# Substitutions in a minibinder against a Paraclostridium phosphoesterase

The target was a phosphoesterase from Paraclostridium.

Target sequence: MQKEGVNVKIGLISDTHSMIRKEVLNHFEGCDLIIHAGDVGSMEVIEELRKISDVKFIKGNCDKKAEFESIREDILIQFDSIKIYVVHDIKSIEKNLNKIGVDIVIYGHSHKSENYIKDNILYINPGSAGPKRFKLPTTIAILNITKDKDAEINLIEL

Starting binder: SEEERKFFDVVGKIDLYGGSKDVEKYMQKVEKLVEEGKLTLESVSKLKKKYPDLSEFAKEYVEDVEKEIEKRASQ

Here is the predicted structure of the unmutated complex.
């Protein structure tokens, strides 16, 4: 059963800029965890996501209001045997992620959804779930991790 | 110019309304001006001088506008 099925389902969202769509909440139903990769806009976004699941989040470059003062710019999440590093802008990474044993990097900032493997680390940007700009798609992602550490990413256009 | 004045006014509204649903309407107005070739990099420079205190959200959007103008100029 666990071999064939998803062991953990993680909702990935970024660059909401104070906007939270009802569709996001529907798509994230059943997630074990939601990760927000920054540029949240307002804590109301986090509060809405928390109605669905526990939420881990960081602040992005636009999150300058007092309510974000104590929020970190990066976090490291240990989820079972997997280390997930969350940072808004990958250009700001100063850590040696391989030395720390990071398996997955979740990021945002560019508003462009993508995923790729570099130096045995899976990098995932869920894209922007905020206001639509220049006909760019607005997106979120679902990350499904199996017991064997296989990662499946489903990009969802909003 | 009138197009530049419209650009300035609409960016002011984007700054005011931030991440609200209404902001997309204002962004579409700016994007139409860009698509029609009505804005230049000089237009963006003038805007930055007029509005030195834009929110980070609005600054980021203006950078997106600047990049799109540059992209179209290189085609």

All structures and outcomes here were computed predictions, not laboratory measurements.

## Round 1: E56D+E68I

Binder E56 rested against target C62, and binder E68 against target F134. With E56D+E68I, binding was expected to stay level with the parent, meaning the best design so far, which was kept. D56 formed a salt bridge with target K64, while I68 still met F134, suggesting that this contact did not require an acid.

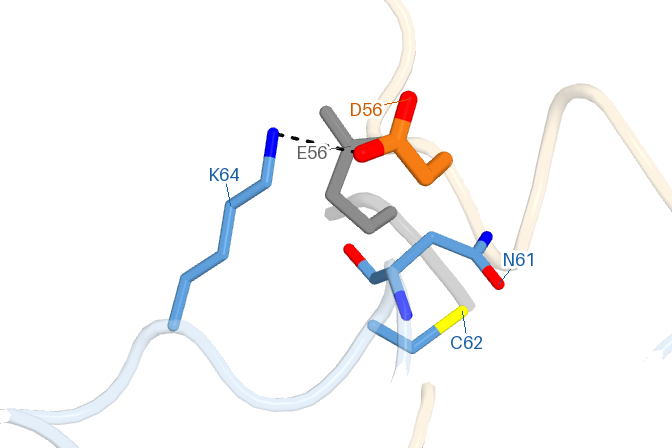
E56D near target N61, C62 and K64, with the old side chain gray, the new one orange and target residues blue. Dashes in these pictures mark polar contacts in a single prediction; some don't hold up in repeat predictions, and the text doesn't count them.

## Round 2: E24D

Binder E24 formed a salt bridge with target R21, lay against P131 and hydrogen-bonded to the K132 backbone. With E24D, predicted affinity fell, and the parent stayed. The variant could not be placed reliably. Aspartate keeps the charge but is one methylene shorter, so reach probably mattered.

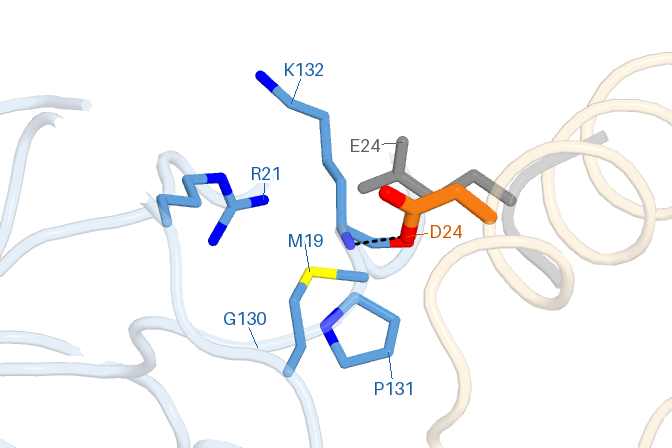
E24D near target M19, R21, P131 and K132.

## Round 3: M27Y+E56D+D64F

Binder M27 touched target P131, E56 touched target C62, and D64 paired with target R133. The mutant was predicted to bind about as well as the parent and was not adopted. Y27 contacted target P131 and R133, D56 met K64, and F64 lay against R133, F134 and L136. The added packing may have offset the lost salt bridge.

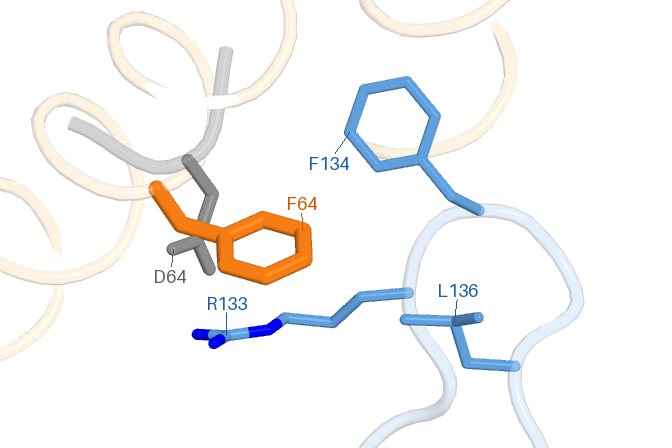
D64F near target R133, F134 and L136.

## Round 4: Y61K+E68L

Binder Y61 and E68 both leaned on target F134. Binding was expected to decrease sharply, so the parent was retained. No dependable complex emerged. Since the similar isoleucine had been tolerated at 68, suspicion fell on Y61K, which replaced a ring with a positive charge near target R133, though neither substitution was tested alone.

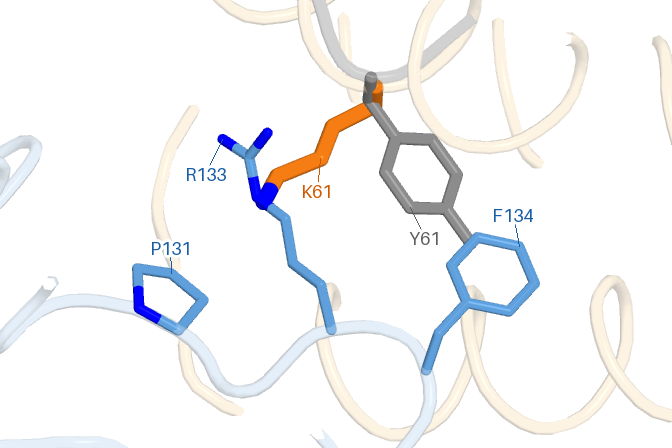
Y61K, overlaid on the earlier pose, near target P131, R133 and F134.

## Round 5: F57Y+D64A+E68R

Binder F57 contacted target H17, D64 paired with target R133, and E68 touched target F134. Predicted affinity dropped steeply, and the parent stood. The binding mode became uncertain. Removing two acids and adding an arginine plausibly disfavored the basic target loop running from K132 to K135.

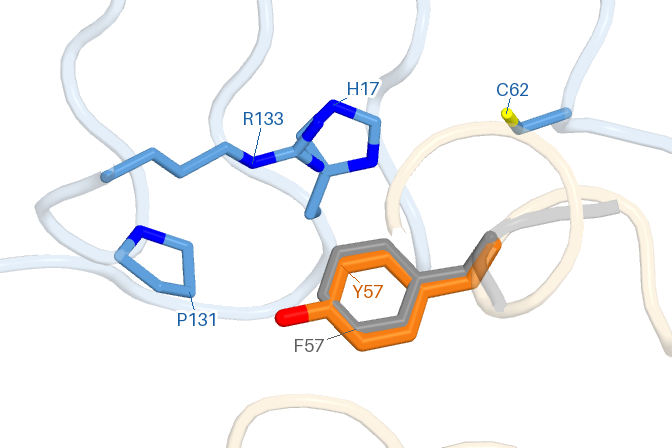
F57Y, overlaid on the earlier pose, near target H17, C62, P131 and R133.

## Round 6: E31D+F57Y

Binder E31 lay against target F134 and hydrogen-bonded to its backbone, while F57 touched target H17. This mutant was predicted to bind more avidly and became the parent.

D31 kept those F134 contacts and added packing and a salt bridge with target R133. Y57 reached both target H17 and C62. Elsewhere, binder G19 gained a backbone-to-backbone hydrogen bond with H17, and binder M27 and Y61 settled against R133, while binder V23 and V65 lost their packing on P131 and F134, respectively. Closer engagement of R133 may have helped, but neither substitution could take sole credit. Tyrosine at 57 was evidently not enough by itself to explain round 5.

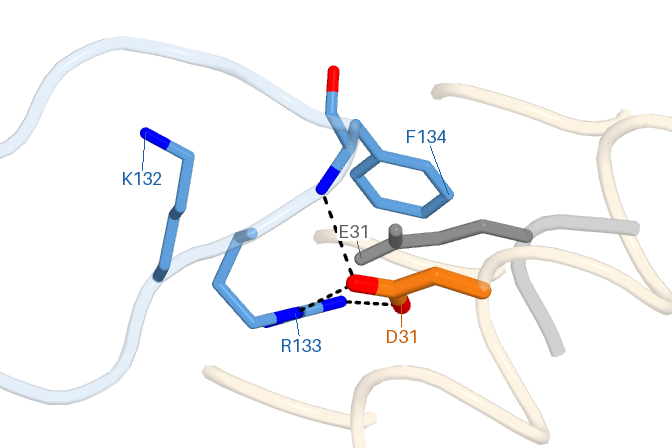
E31D near target K132, R133 and F134.

## Round 7: M27F+Y61W+E68L

Binder M27 touched target P131 and R133, Y61 touched R133, and E68 touched F134. Binding was expected to decrease greatly, leaving the parent in place. No reliable pose was found. Two bulkier side chains may have crowded R133, although a contribution from E68L could not be excluded.

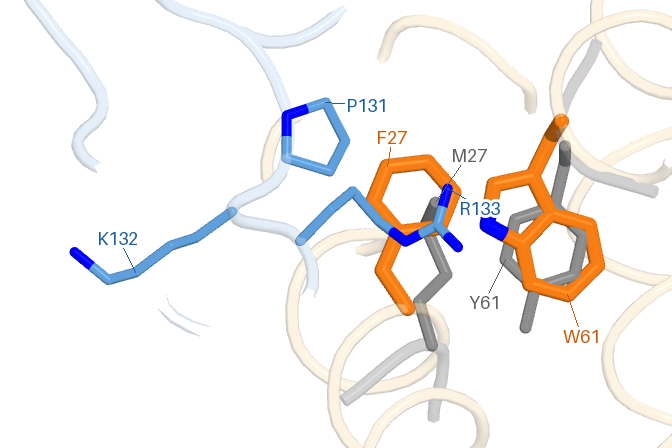
M27F+Y61W, overlaid on the earlier pose, near target P131, K132 and R133.

## Round 8: Y17G+Q28R+D31F

Binder Y17 grazed target S18, Q28 grazed target K132, and D31 held target R133 and F134. Modelled affinity fell heavily, and the variant was set aside. Its placement was uncertain. Phenylalanine cannot supply the salt bridge or hydrogen bond of D31, but the added positive charge or the helix-weakening glycine could also have contributed.

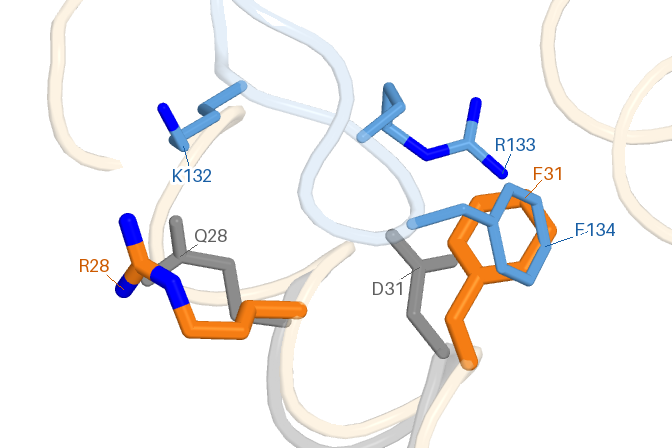
Q28R+D31F, overlaid on the earlier pose, near target K132, R133 and F134.

## Round 9: E24M+M27E+E60S

Binder E24 contacted target M19, R21, P131 and K132, and M27 lay on target P131 and R133. Binder E60 hydrogen-bonded to target N61 and touched C62, close to the like-charged D39. The mutant was predicted to bind far less avidly, so the parent remained. No trustworthy complex formed. Losing the acid at 24 and placing a charge against the nonpolar P131 ring were both plausible causes.

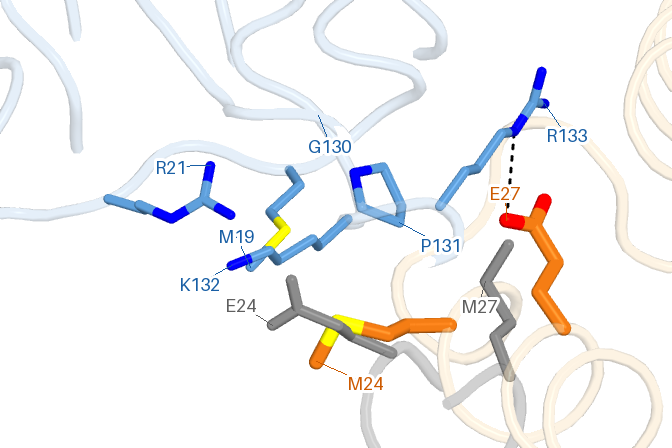
E24M+M27E near target M19, R21, P131, K132 and R133.

## Round 10: G19D

Binder G19, in a loop, made a backbone hydrogen bond with target H17. Binding was expected to decrease with G19D, which was not kept. D19 made no lasting target contact. Glycine probably allowed a close approach or backbone shape that a side chain hindered.

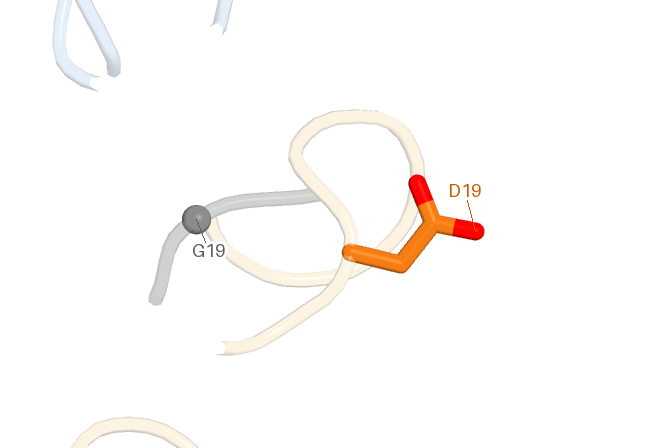
G19D, with the old binder overlaid on the new pose and no target residue near enough to draw.

## Round 11: D64V+E68W

Binder D64 paired with target R133, and E68 lay against target F134. Predicted affinity fell sharply, and the parent was unchanged. The complex could not be modelled with confidence. Round 3 had tolerated losing the D64 salt bridge, so tryptophan's bulk or valine's weak helix preference seemed likelier explanations.

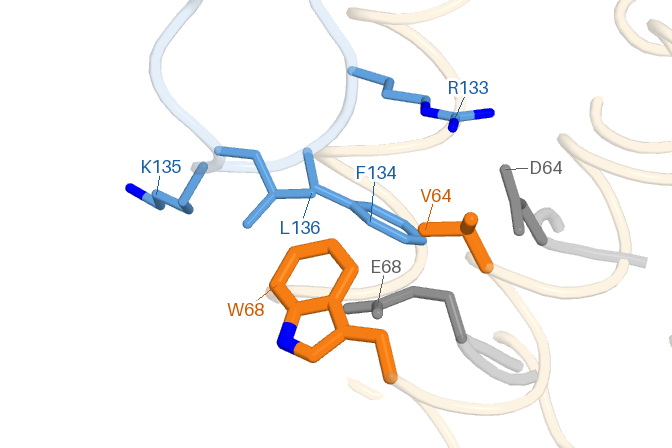
D64V+E68W near target R133, F134, K135 and L136.

## Round 12: G19H

Here histidine replaced binder G19, the backbone partner of target H17. The mutant was predicted to bind much less avidly than the parent and was discarded. It had no dependable pose. Two chemically different replacements had now cost predicted affinity, pointing to limited space or backbone geometry more than charge.

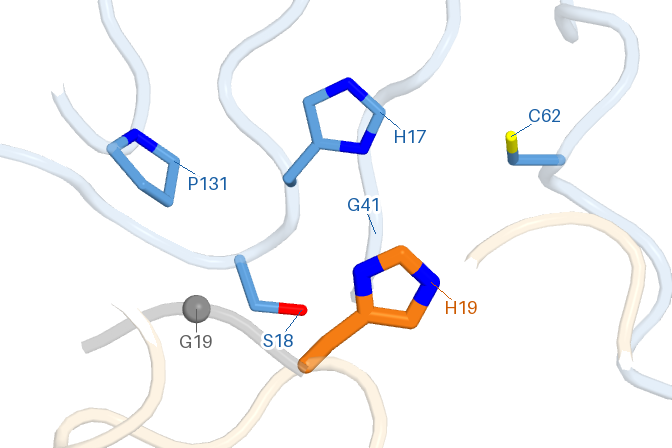
G19H near target H17, S18, C62 and P131.

## Round 13: E56L

Binder E56 rested against target C62 and K64. With E56L, binding was expected to decrease greatly, so the parent was kept. L56 touched the same two residues, so the contacts alone did not explain the loss. Because aspartate had been tolerated here, negative charge near K64 probably mattered.

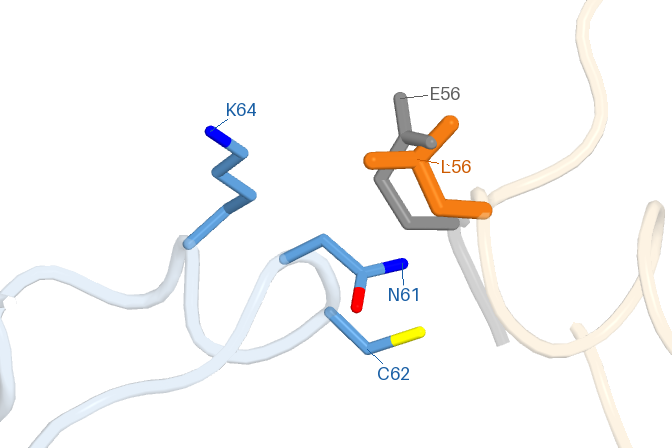
E56L near target N61, C62 and K64.

## Round 14: G19S+D31F

Binder G19 bonded to the target H17 backbone, while D31 engaged target R133 and F134. Computed affinity dropped steeply, and neither substitution was retained. No convincing arrangement emerged. Both the loop glycine and the polar bonds of D31 were removed, so the test could not show whether serine alone would fit.

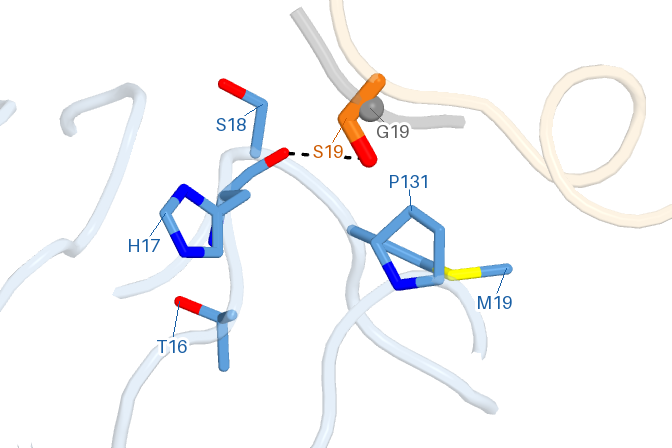
G19S near target H17, S18, M19 and P131.

## Round 15: Y57K

Binder Y57 lay against target H17 and C62. The mutant was predicted to bind far less avidly, and the parent stayed. Its pose was unreliable. Phenylalanine and tyrosine had both fitted here, suggesting that this patch suited a flat ring better than a flexible, charged chain.

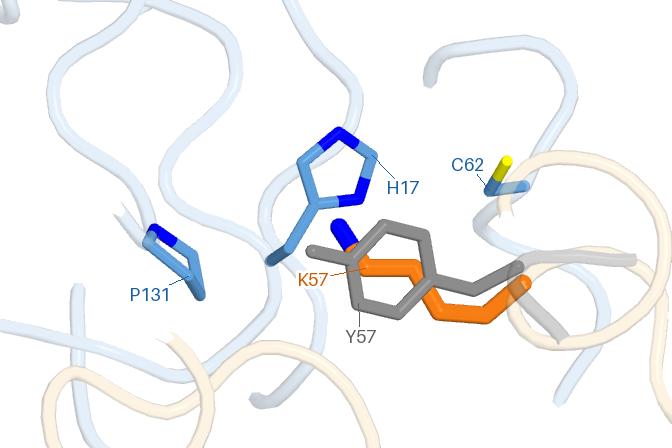
Y57K, overlaid on the earlier pose, near target H17, C62 and P131.

## Round 16: L33F+E60Q+V65T

Binder L33 had no stable target contact. E60 contacted target N61 and C62 near the acidic D39, and V65 brushed target R133 and F134. Binding was expected to increase, and this variant became the parent.

F33 remained out of steady contact, while Q60 only skimmed target H17, D39, N61, C62 and H111. T65 hydrogen-bonded to target R133, binder Y61 gained a backbone hydrogen bond to that arginine, and binder D64 lost its salt bridge. Relieving repulsion from D39 and adding a hydroxyl beside R133 were both reasonable explanations, but their effects were not separated.

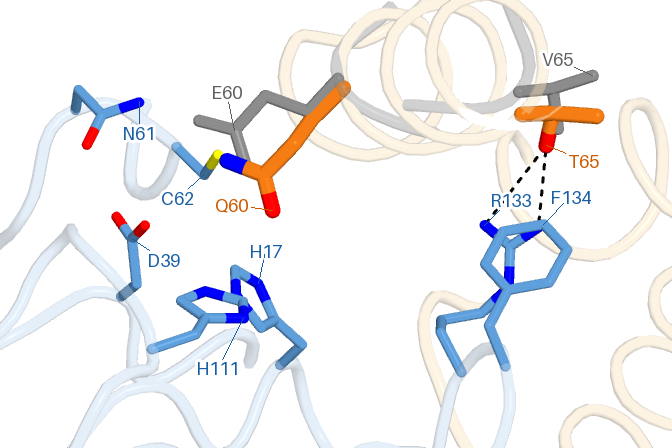
E60Q+V65T near target H17, D39, N61, C62, H111, R133 and F134.

## Round 17: K21E

Binder K21 made only glancing contact with target M19. With K21E, predicted affinity rose, and the substitution was carried forward. E21 settled against M19. Reversing the charge may also have suited nearby target R21, although no new salt bridge appeared.

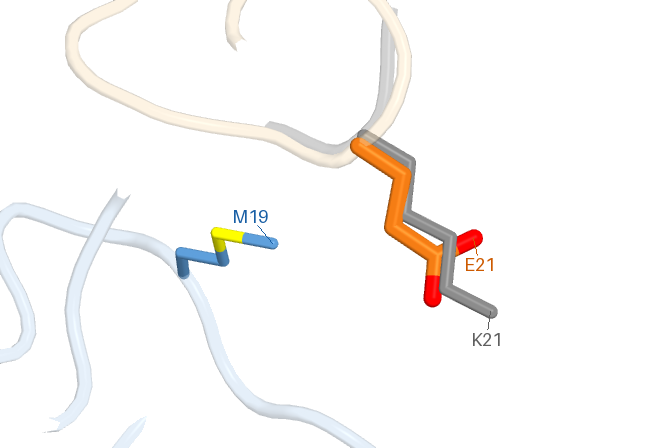
K21E beside target M19.

## Round 18: E21D+T65V+E68K

Binder E21 lay on target M19, T65 hydrogen-bonded to target R133, and E68 touched target F134. The mutant was predicted to bind much less avidly, so the parent was retained. It could not be positioned reliably. Shorter reach at 21, the missing hydroxyl at 65 and positive charge at 68 could each have contributed.

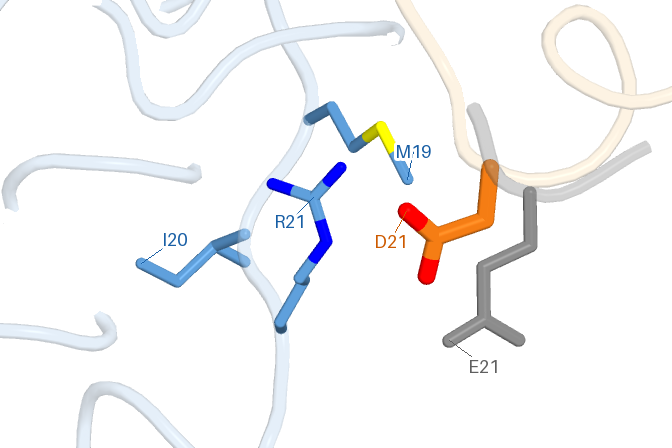
E21D, overlaid on the earlier pose, near target M19, I20 and R21.

## The resulting design

The best design came from round 17 and carried K21E+E31D+L33F+F57Y+E60Q+V65T. Its interface was modelled with confidence, and it was predicted to bind far better than the starting binder.

Final binder: SEEERKFFDVVGKIDLYGGSEDVEKYMQKVDKFVEEGKLTLESVSKLKKKYPDLSEYAKQYVEDTEKEIEKRASQ

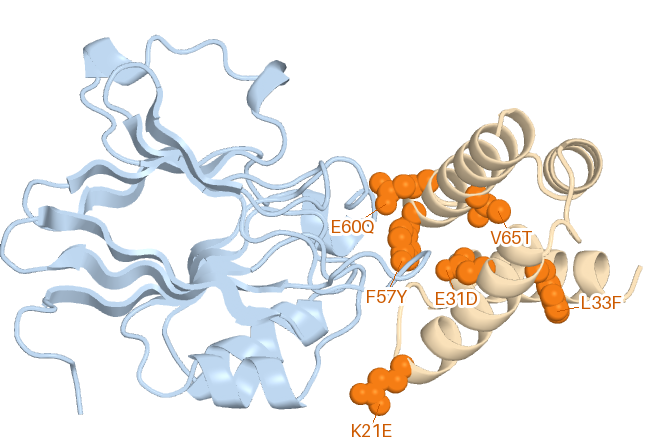
The final complex, with the target pale blue, the binder pale orange and side chains differing from the start as orange spheres.

## What the target wants from a binder

The predictions favored a binder that surrounded the target loop from P131 to F134. Binder E24 reached target R21 and the K132 backbone, while D31 engaged R133 and the F134 backbone. Binder M27, Y61 and T65 added packing or hydrogen bonds around R133, and V34 and E68 lay against F134.

Elsewhere, the predictions favored glycine at binder position 19 and an aromatic ring at 57, both facing target H17, along with glutamate at 21 beside target M19 and an acid at 56 near target K64. Neutral glutamine at 60, near target D39, appeared helpful, though only in combination.

The clearest things to avoid were shortening binder E24, putting aspartate or histidine at 19, leucine at 56 or lysine at 57. Combined substitutions also cautioned, less conclusively, against phenylalanine at 31, replacing Y61, and adding positive charge beside the target's basic loop.